A nanobody against a Bacteroidota arsenate reductase

The surface this nanobody covers is a stretch of helices and adjoining loops, where acidic side chains lie among aromatic and aliphatic ones. It belongs to an arsenate reductase (glutaredoxin) from Bacteroidota, and the sequence used may be one domain of that protein. All structures and binding changes described here come from a computer model's assessment of predicted interfaces, and none has been measured.

Target sequence: MKPIIYHNPRCTKSREALAWLEANGHEPVIVKYLDEALTYEVLDALLQTMDMDPRALIRINEADWKSHFADAELGDEELIYAMIEYPKLMQRPIVSWKNKAAVGRPLEAIKDLF

Starting nanobody sequence: QVQLQESGGGLVQPGGSLRLSCAASGSSSRIGIVGWYRQAPGKQREPVAISRFSSILTYAEPVKGRFTISRDNAQNKVYLQMNSLKPEDTAVYYCWLRPFGSPDGSWGQGTQVTVSS

Here is the predicted structure of the unmutated complex.
Amino acid sequence: MKPIIYHNPRCTKSREALAWLEANGHEPVIVKYLDEALTYEVLDALLQTMDMDPRALIRINEADWKSHFADAELGDEELIYAMIEYPKLMQRPIVSWKNKAAVGRPLEAIKDLF
Amino acid sequence: QVQLQESGGGLVQPGGSLRLSCAASGSSSRIGIVGWYRQAPGKQREPVAISRFSSILTYAEPVKGRFTISRDNAQNKVYLQMNSLKPEDTAVYYCWLRPFGSPDGSWGQGTQVTVSS
């Protein structure tokens, strides 16, 4: 069983989390969610595992949020689909290990999974 | 692959109402961008009402205030309530759905709406 990192290579925090995993003897499965959209089921499961409302995972300062959603009233299901349609909205990195997951902000949240 | 089936079209007098229904099947994606388009004889297919999300709705100018798009995600259905119908609303009406995260949408077969005395 390997940890999974939902990774954006252009994000400093995402690179730091991956580097830490590798330096600590892990061979994580790297999911580049900007290249291939996550499914609703995967993202919903991550949110449930982290006990996190979908809105808390959204980067509200992103242009896509401001342009398309700032004036909208969306329920949790639609917020998950918004992150699937506009993947840059999703906060990163996310690391999952066994029955736990965390956003790597701060990196200590990732370290605490192990 | 999503399959779409429209119903509810027909002949109606000016000022009348119709409710179009679109049933989606064969897909796990019951949430997506949905819409109604129409094509009058000799014209290009044009958007009528688009629902990108349940609260993000766009209407073509000629139908604002008369038509309402709605959706029932539990039943995988999309509706178009058409009130105060005019002869210029005569067209074949098409349902369209693109699942979130998908590059392509699917079209229904169309339902004829005829507004005439």
């Amino acid at each position: 069983m390997k940890p999974i990192i939902y990774h954006n290579p252009r994000c400093t925090k995402s690179r730091e989390a991956l580097a830490w995993l590798e330096a600590n003897g892990h061979e994580p499965v790297i999911v580049k969610y900007l290249d291939e959209a996550l499914t609703y089921e995967v993202l919903d499961a991550l949110l449930q595992t982290m006990d996190m409302d979908p809105r808390a995972l959204i980067r509200i300062n992103e242009a896509d949020w401001k342009s398309h959603f700032a004036d909208a009233e969306l329920g949790d299901e639609e917020l998950i689909y918004a992150m699937i349609e506009y993947p840059k909205l999703m906060q990163r990195p996310i690391v999952s290990w066994k029955n736990k997951a965390a956003v790597g902000r701060p990196l200590e949240a990732i370290k605490d999974l192990f | 692959q999503v399959q779409l089936q429209e119903s509810g079209g027909g002949l109606v007098q000016p000022g009348g109402s119709l409710r179009l229904s679109c049933a989606a099947s064969g897909s796990s994606s019951r949430i997506g961008i949905v819409g109604w388009y129409r094509q009058a004889p000799g014209k290009q297919r044009e958007p009528v009402a688009i629902s990108r999300f349940s609260s993000i709705l766009t209407y073509a100018e000629p139908v604002k205030g008369r038509f309402t798009i709605s959706r029932d995600n539990a039943q995988n259905k999309v509706y178009l309530q058409m009130n105060s119908l005019k002869p210029e609303d005569t067209a074949v009406y098409y349902c369209w759905l693109r699942p979130f995260g998908s590059p392509d949408g699917s079209w229904g077969q169309g339902t004829q709406v005829t507004v005439s005395s």

Residues are numbered sequentially along each chain, without an antibody numbering scheme. At the start, the binder's CDR1 pairs Arg30 with target Glu77 and rests Ile31 against Glu77 and Tyr81. In CDR2, Phe53 and Ile56 lie against the target around Phe69, while Arg52, Ser54 and Ser55 make hydrogen bonds. CDR3 meets target Glu85 through Arg98, Phe100 and Gly101. Each step edits the current lead, the best design up to that point, and is compared with it.

1. What does R98K do in CDR3? It is predicted to improve binding, and the variant becomes the current lead. The binder's Arg98 forms a salt bridge with target Glu85, and Lys98 forms one too. Lysine's compact charged tip may fit beside this glutamate more easily than arginine's broad, flat group, but the contacts themselves do not explain the gain.

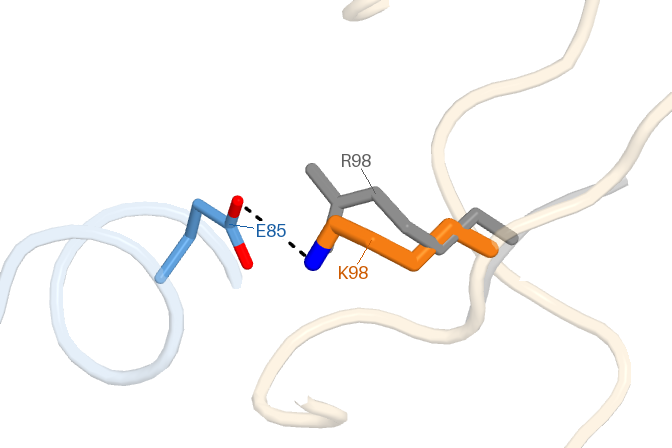
R98K beside target Glu85, with the old side chain in gray, the new one in orange and the target's residues in blue. Only one of the repeated predictions is pictured each time, with dashes for its possible hydrogen bonds; some don't hold up in repeat predictions, and the text doesn't count them.

2. How does G101V, further along CDR3, fare? It brings a large predicted loss and is dropped. The binder's Gly101 makes a backbone hydrogen bond to target Glu85, whereas with valine the model finds no dependable placement for the nanobody. Glycine has no side chain and can adopt backbone angles that other residues resist, so a branched replacement probably crowds the target or distorts the loop.

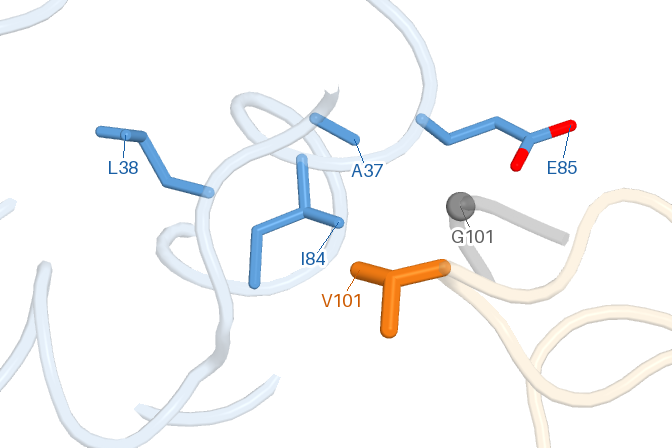
G101V overlaid on the earlier design's pose, with target Ala37, Leu38, Ile84 and Glu85.

3. What happens with I33R + S55D, one edit each in CDR1 and CDR2? The variant is predicted to bind far more weakly, so the lead stands. In the lead, binder Ile33 only grazes target Glu85, and Ser55 brushes Ala72, Glu73 and Leu74. After the edits, the arrangement of the complex is uncertain. Aspartate may be repelled by this acidic surface, or the long arginine may lack room, and the two effects cannot be separated.

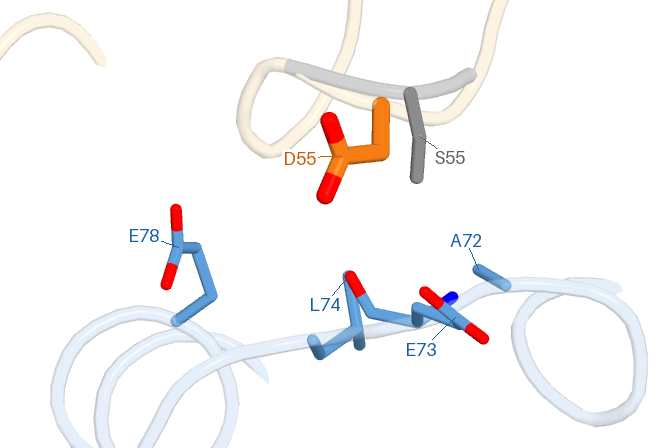
S55D near target Ala72, Glu73, Leu74 and Glu78.

4. Where does S29V + I31V + R52I take the design? It gives a predicted gain, and all three edits are carried forward. Binder position 29 has no lasting contact with the target before or after, and Val31 lies against target Tyr81 as Ile31 did. In CDR2, Arg52, which in the lead only skims Tyr86, gives way to an isoleucine resting on target His68. Elsewhere, binder Arg30 regains its salt bridge to Glu77, Phe53 picks up Leu74 but loses Ala82, and Ser54 gives up its hydrogen bonds to Glu78. A nonpolar side chain at 52 plausibly suits the neighboring rings, though no one edit can be credited.

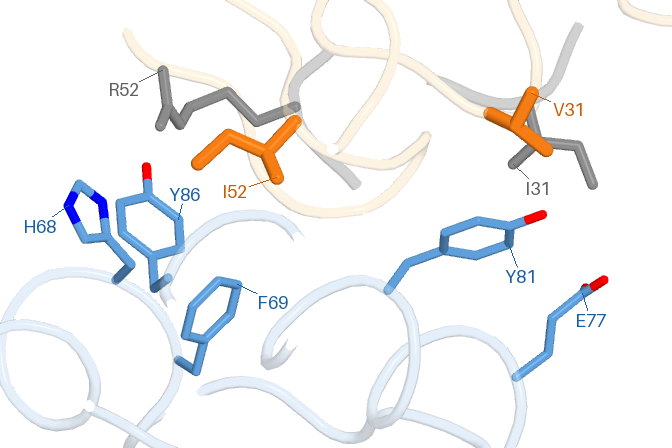
R52I and I31V with target His68, Phe69, Glu77, Tyr81 and Tyr86.

5. What comes of V31P + F53P + S55N? The combination is predicted to impair binding severely and is set aside. In the lead, binder Val31 contacts target Tyr81, Phe53 sits among Phe69, Leu74, Glu78 and Tyr81, and Ser55 lightly meets Leu74. The variant has no reliable modelled position on the target. Losing the aromatic ring at 53 is a likely cause, but prolines also constrain the backbone and could reshape both loops.

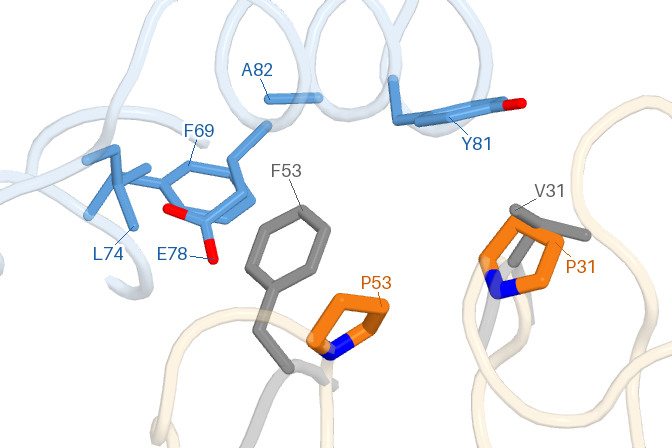
F53P and V31P overlaid on the earlier design's pose, with target Phe69, Leu74, Glu78, Tyr81 and Ala82.

6. What is the effect of I52V + F100L? The result is a much poorer predicted binder, and neither edit is kept. The binder's Ile52 leans on target His68, while Phe100 in CDR3 covers Tyr81 and Glu85. With the replacements, the model cannot settle on a complex. Both positions stay hydrophobic but lose bulk, which suggests that size and shape matter at one or both. Leucine, for example, cannot offer a tyrosine the flat face that phenylalanine does.

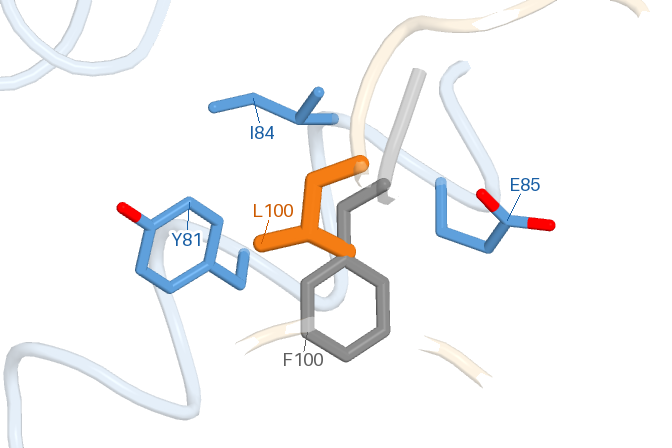
F100L overlaid on the earlier design's pose, with target Tyr81, Ile84 and Glu85.

7. How does CDR1 respond to V29I + V31I? The predicted loss is large, and the lead keeps both valines. Binder residue 29 remains without a steady partner on the target, and Ile31 touches target Tyr81 just as Val31 does. Each edit adds only one carbon, and the contacts leave the size of the drop unexplained.

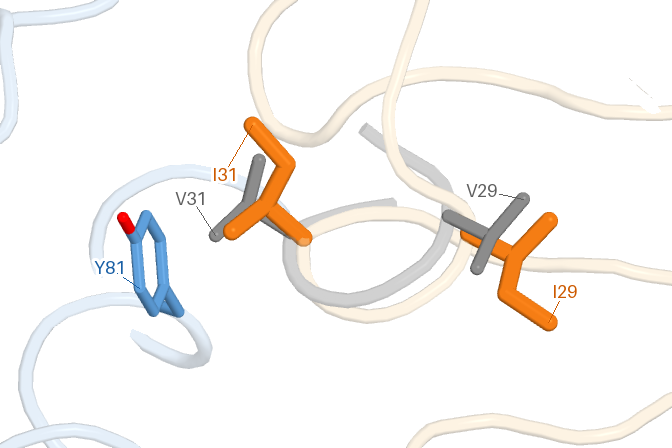
V31I and V29I, shown with target Tyr81.

8. What follows from F53A + G101N? Predicted binding is far weaker, so the pair is discarded. Alanine removes the ring that binder Phe53 sets among target Phe69, Leu74, Glu78 and Tyr81. Asparagine adds a side chain where Gly101 brings its backbone up to Glu85. No trustworthy bound structure emerges, and either an unfilled space under CDR2 or crowding at CDR3 could be responsible.

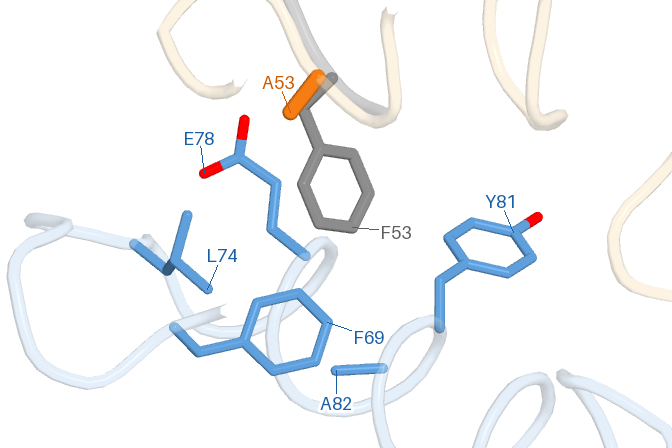
F53A overlaid on the earlier design's pose, with target Phe69, Leu74, Glu78, Tyr81 and Ala82.

9. What does G101M do on its own? It is predicted to impair binding greatly, and glycine stays. The lead has the backbone hydrogen bond from binder Gly101 to target Glu85, while the variant cannot be placed with confidence. Methionine is flexible and unbranched, yet it fails as valine does in step 2. The likely inference is that this position needs glycine's small size or its backbone freedom.

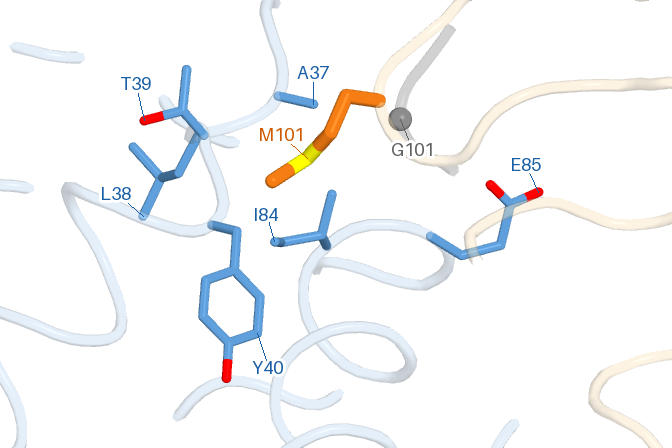
G101M overlaid on the earlier design's pose, with target Ala37, Leu38, Thr39, Tyr40, Ile84 and Glu85.

10. How do the neighboring CDR3 edits P99I + F100W turn out? Together they make a far poorer predicted binder and are not retained. Binder Pro99 makes glancing contact with target Glu85, which Ile99 does not maintain. Trp100 still lies against Tyr81 and Glu85, as Phe100 does, but binder Val31 loses its contact with Tyr81. The larger ring may displace CDR1 from that shared tyrosine, or removing the proline may loosen CDR3.

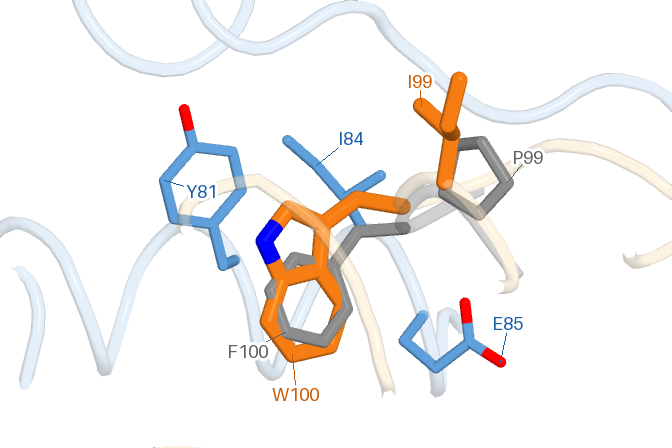
F100W and P99I with target Tyr81, Ile84 and Glu85.

11. What about I52L + L57I + K98R? This set brings a steep predicted loss, leaving the current lead in place. Binder Leu52 contacts target Phe69, where Ile52 contacts His68. Position 57 makes no steady target contact with either side chain, and Arg98 keeps the salt bridge to Glu85. The return to arginine reverses the gain of step 1 and may contribute, as may leucine's different branching, but the contacts do not account for so large a change.

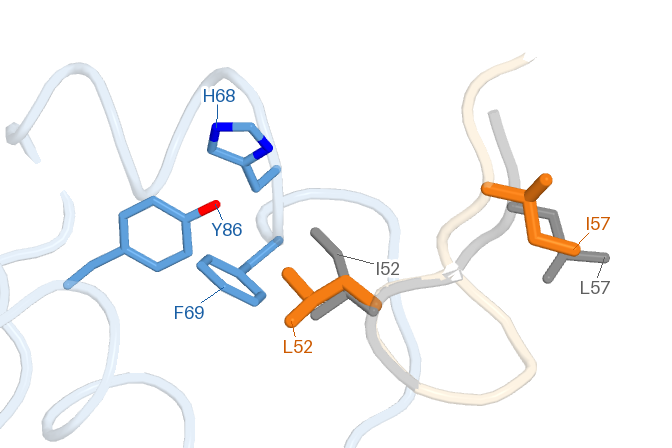
I52L and L57I with target His68, Phe69 and Tyr86.

12. What does L57I + G105D do across CDR2 and CDR3? The variant is predicted to bind more tightly and takes over as the current lead. Neither binder position holds a steady contact with the target, before or after, so the contacts offer no explanation. An indirect effect on loop shape is possible. Since L57I also appears in step 11, it seems unlikely to be the sole cause of the loss there.

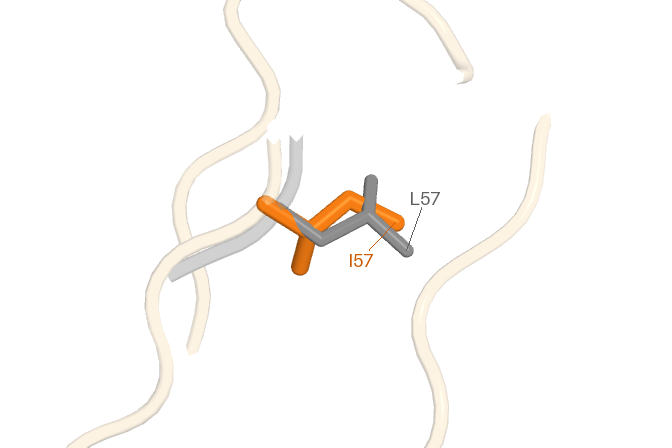
L57I, with no target residue close enough to be drawn.

13. What results from S54P + T58S in CDR2? These edits are predicted to improve binding, and both join the lead. Binder Ser54, whose hydrogen bonds disappear in step 4, has no steady target contact by now, and Pro54 just reaches target Glu78. Position 58 makes no lasting contact as either threonine or serine. Proline may steady the loop next to Phe53, although its share of the gain is not isolated.

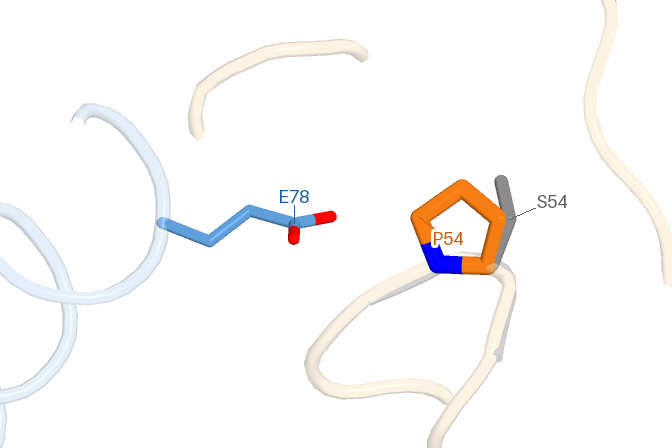
S54P beside target Glu78.

14. How does V31I + K98R + F100Y compare? It is predicted to bind much more weakly and is left behind. Binder Ile31 keeps the contact with target Tyr81, and Arg98 keeps the salt bridge to Glu85. Tyr100 still meets Tyr81 but lacks the contact that Phe100 has with Glu85, perhaps because its hydroxyl shifts the ring. V31I and K98R have each appeared in an earlier losing combination, so the tyrosine cannot be blamed alone.

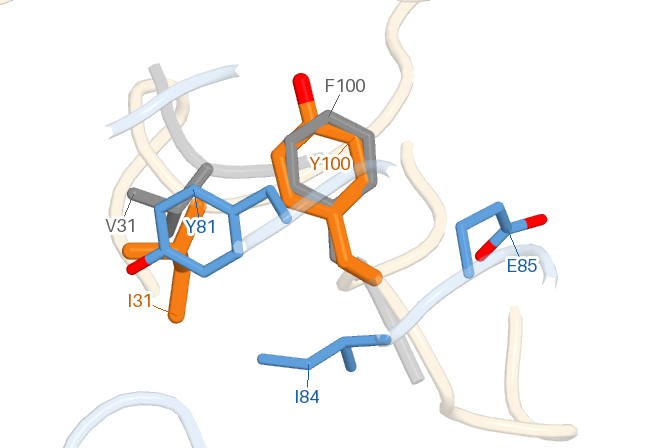
F100Y and V31I with target Tyr81, Ile84 and Glu85.

15. What happens when CDR2 receives I52Y + F53R + S55Y? A large predicted loss follows, and the lead is unchanged. In the lead, binder Ile52 now rests on target His68 and Phe69, Phe53 nestles among Phe69, Leu74, Glu78, Tyr81 and Ala82, and Ser55 grazes Leu74. The model has no firm placement for the variant. Despite the glutamates nearby, the spot under residue 53 is largely nonpolar and probably suits a charge poorly. The two bulky tyrosines may also be hard to accommodate.

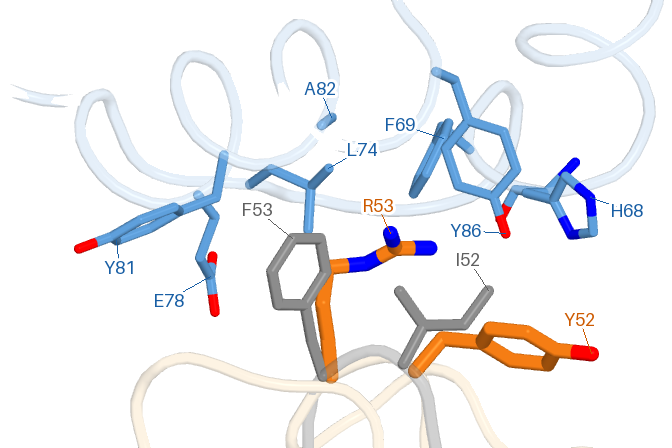
F53R and I52Y overlaid on the earlier design's pose, with target His68, Phe69, Leu74, Glu78, Tyr81, Ala82 and Tyr86.

16. How does I33V + F53V + G101A, with an edit in each CDR, perform? It is a much poorer predicted binder and goes no further. In the lead, binder Ile33 lies against target Glu85, Gly101 hydrogen-bonds to that same residue, and Phe53 spans the patch between Phe69 and Tyr81. The variant's binding geometry is unresolved. The valines probably cover less of the target, and alanine adds a methyl group at a position where larger side chains have already failed. Any of these could contribute.

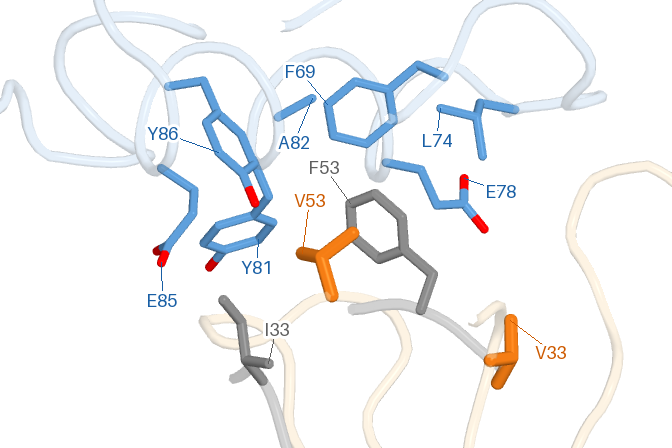
F53V and I33V with target Phe69, Leu74, Glu78, Tyr81, Ala82, Glu85 and Tyr86.

17. Where does F53S + P54K + P99Y leave the design? The edits are predicted to impair binding heavily, and none is adopted. A small polar serine replaces the binder ring that lies among target Phe69, Leu74, Glu78, Tyr81 and Ala82. Binder Pro54 and Pro99, in light contact with Glu78 and Glu85 respectively, give way to larger, more flexible residues. No convincing complex is modelled. This fits a need for Phe53, though loosening two loops could matter as well.

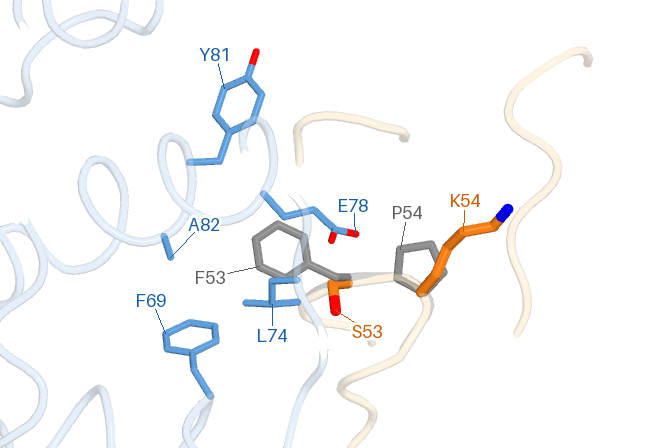
F53S and P54K overlaid on the earlier design's pose, with target Phe69, Leu74, Glu78, Tyr81 and Ala82.

18. What does F100A + G101Y do to CDR3? It causes a major predicted loss, so the lead holds. The edits effectively move an aromatic ring one place along the binder. They strip away the Phe100 side chain that covers target Tyr81 and Glu85, and put bulk where Gly101 makes its backbone hydrogen bond to Glu85. The model cannot seat this variant reliably, which suggests that the ring and the glycine cannot trade roles.

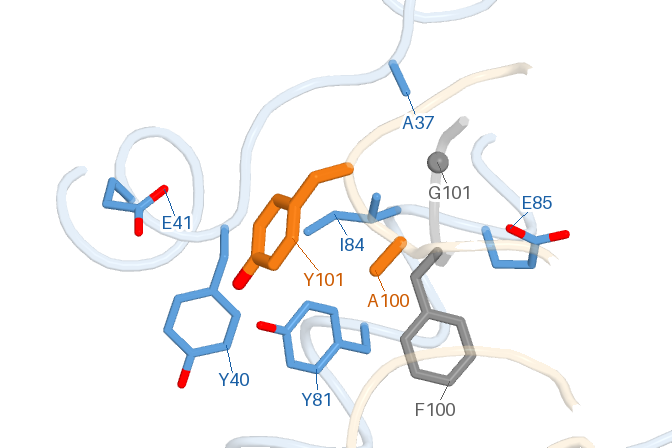
F100A and G101Y overlaid on the earlier design's pose, with target Ala37, Tyr40, Glu41, Tyr81, Ile84 and Glu85.

19. What is the effect of I52T alone? The variant is predicted to bind more weakly, and isoleucine is retained. Binder Ile52 presses against target His68 and Phe69, whereas Thr52 only brushes Phe69. Threonine branches at the same point as isoleucine but is shorter and carries a hydroxyl, so it probably offers too little nonpolar surface to cover both rings.

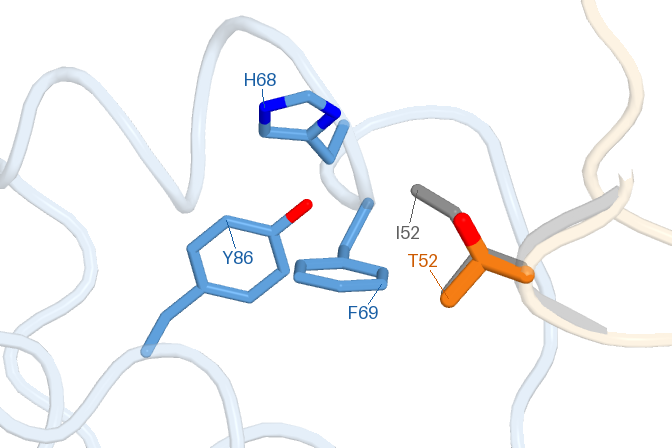
I52T with target His68, Phe69 and Tyr86.

The best design overall is the lead from step 13, which carries S29V + I31V + R52I + S54P + L57I + T58S + R98K + G105D. It is a far better predicted binder than the starting nanobody, and its interface is modelled with confidence.

Final nanobody sequence: QVQLQESGGGLVQPGGSLRLSCAASGSSVRVGIVGWYRQAPGKQREPVAISIFPSIISYAEPVKGRFTISRDNAQNKVYLQMNSLKPEDTAVYYCWLKPFGSPDDSWGQGTQVTVSS

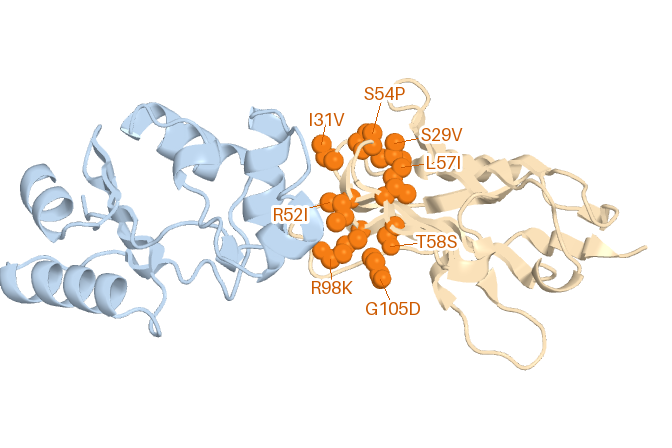
The whole final complex, with the target in pale blue, the binder in pale orange and the side chains that differ from the start as orange spheres.

For this target, the predictions favor nonpolar coverage of the exposed rings, with positive charges meeting the glutamates on either side. In CDR2, binder Phe53 fills the patch formed by target Phe69, Leu74, Glu78, Tyr81 and Ala82. Every variant that replaces it fares much worse, although each also has other edits. Beside it, Ile52 covers His68 and Phe69, where it is preferred to threonine, and Ile56 lies against Phe69, Ala72 and Leu74. Target Tyr81 is also flanked by binder Val31 and Phe100, and no combination that changes either of these helps.

Around target Glu85, the predictions favor lysine over arginine at binder position 98 for the salt bridge, and glycine at 101 for the backbone hydrogen bond, with Ile33 alongside. Binder Arg30 supplies the salt bridge to target Glu77, though no step edits it. The starting hydrogen bonds from CDR2 appear dispensable. The clearest things to avoid are a side chain at 101 and a small polar residue at 52. The combined edits also argue against giving up the ring at 53, resizing the ring at 100 or enlarging the residue at 31.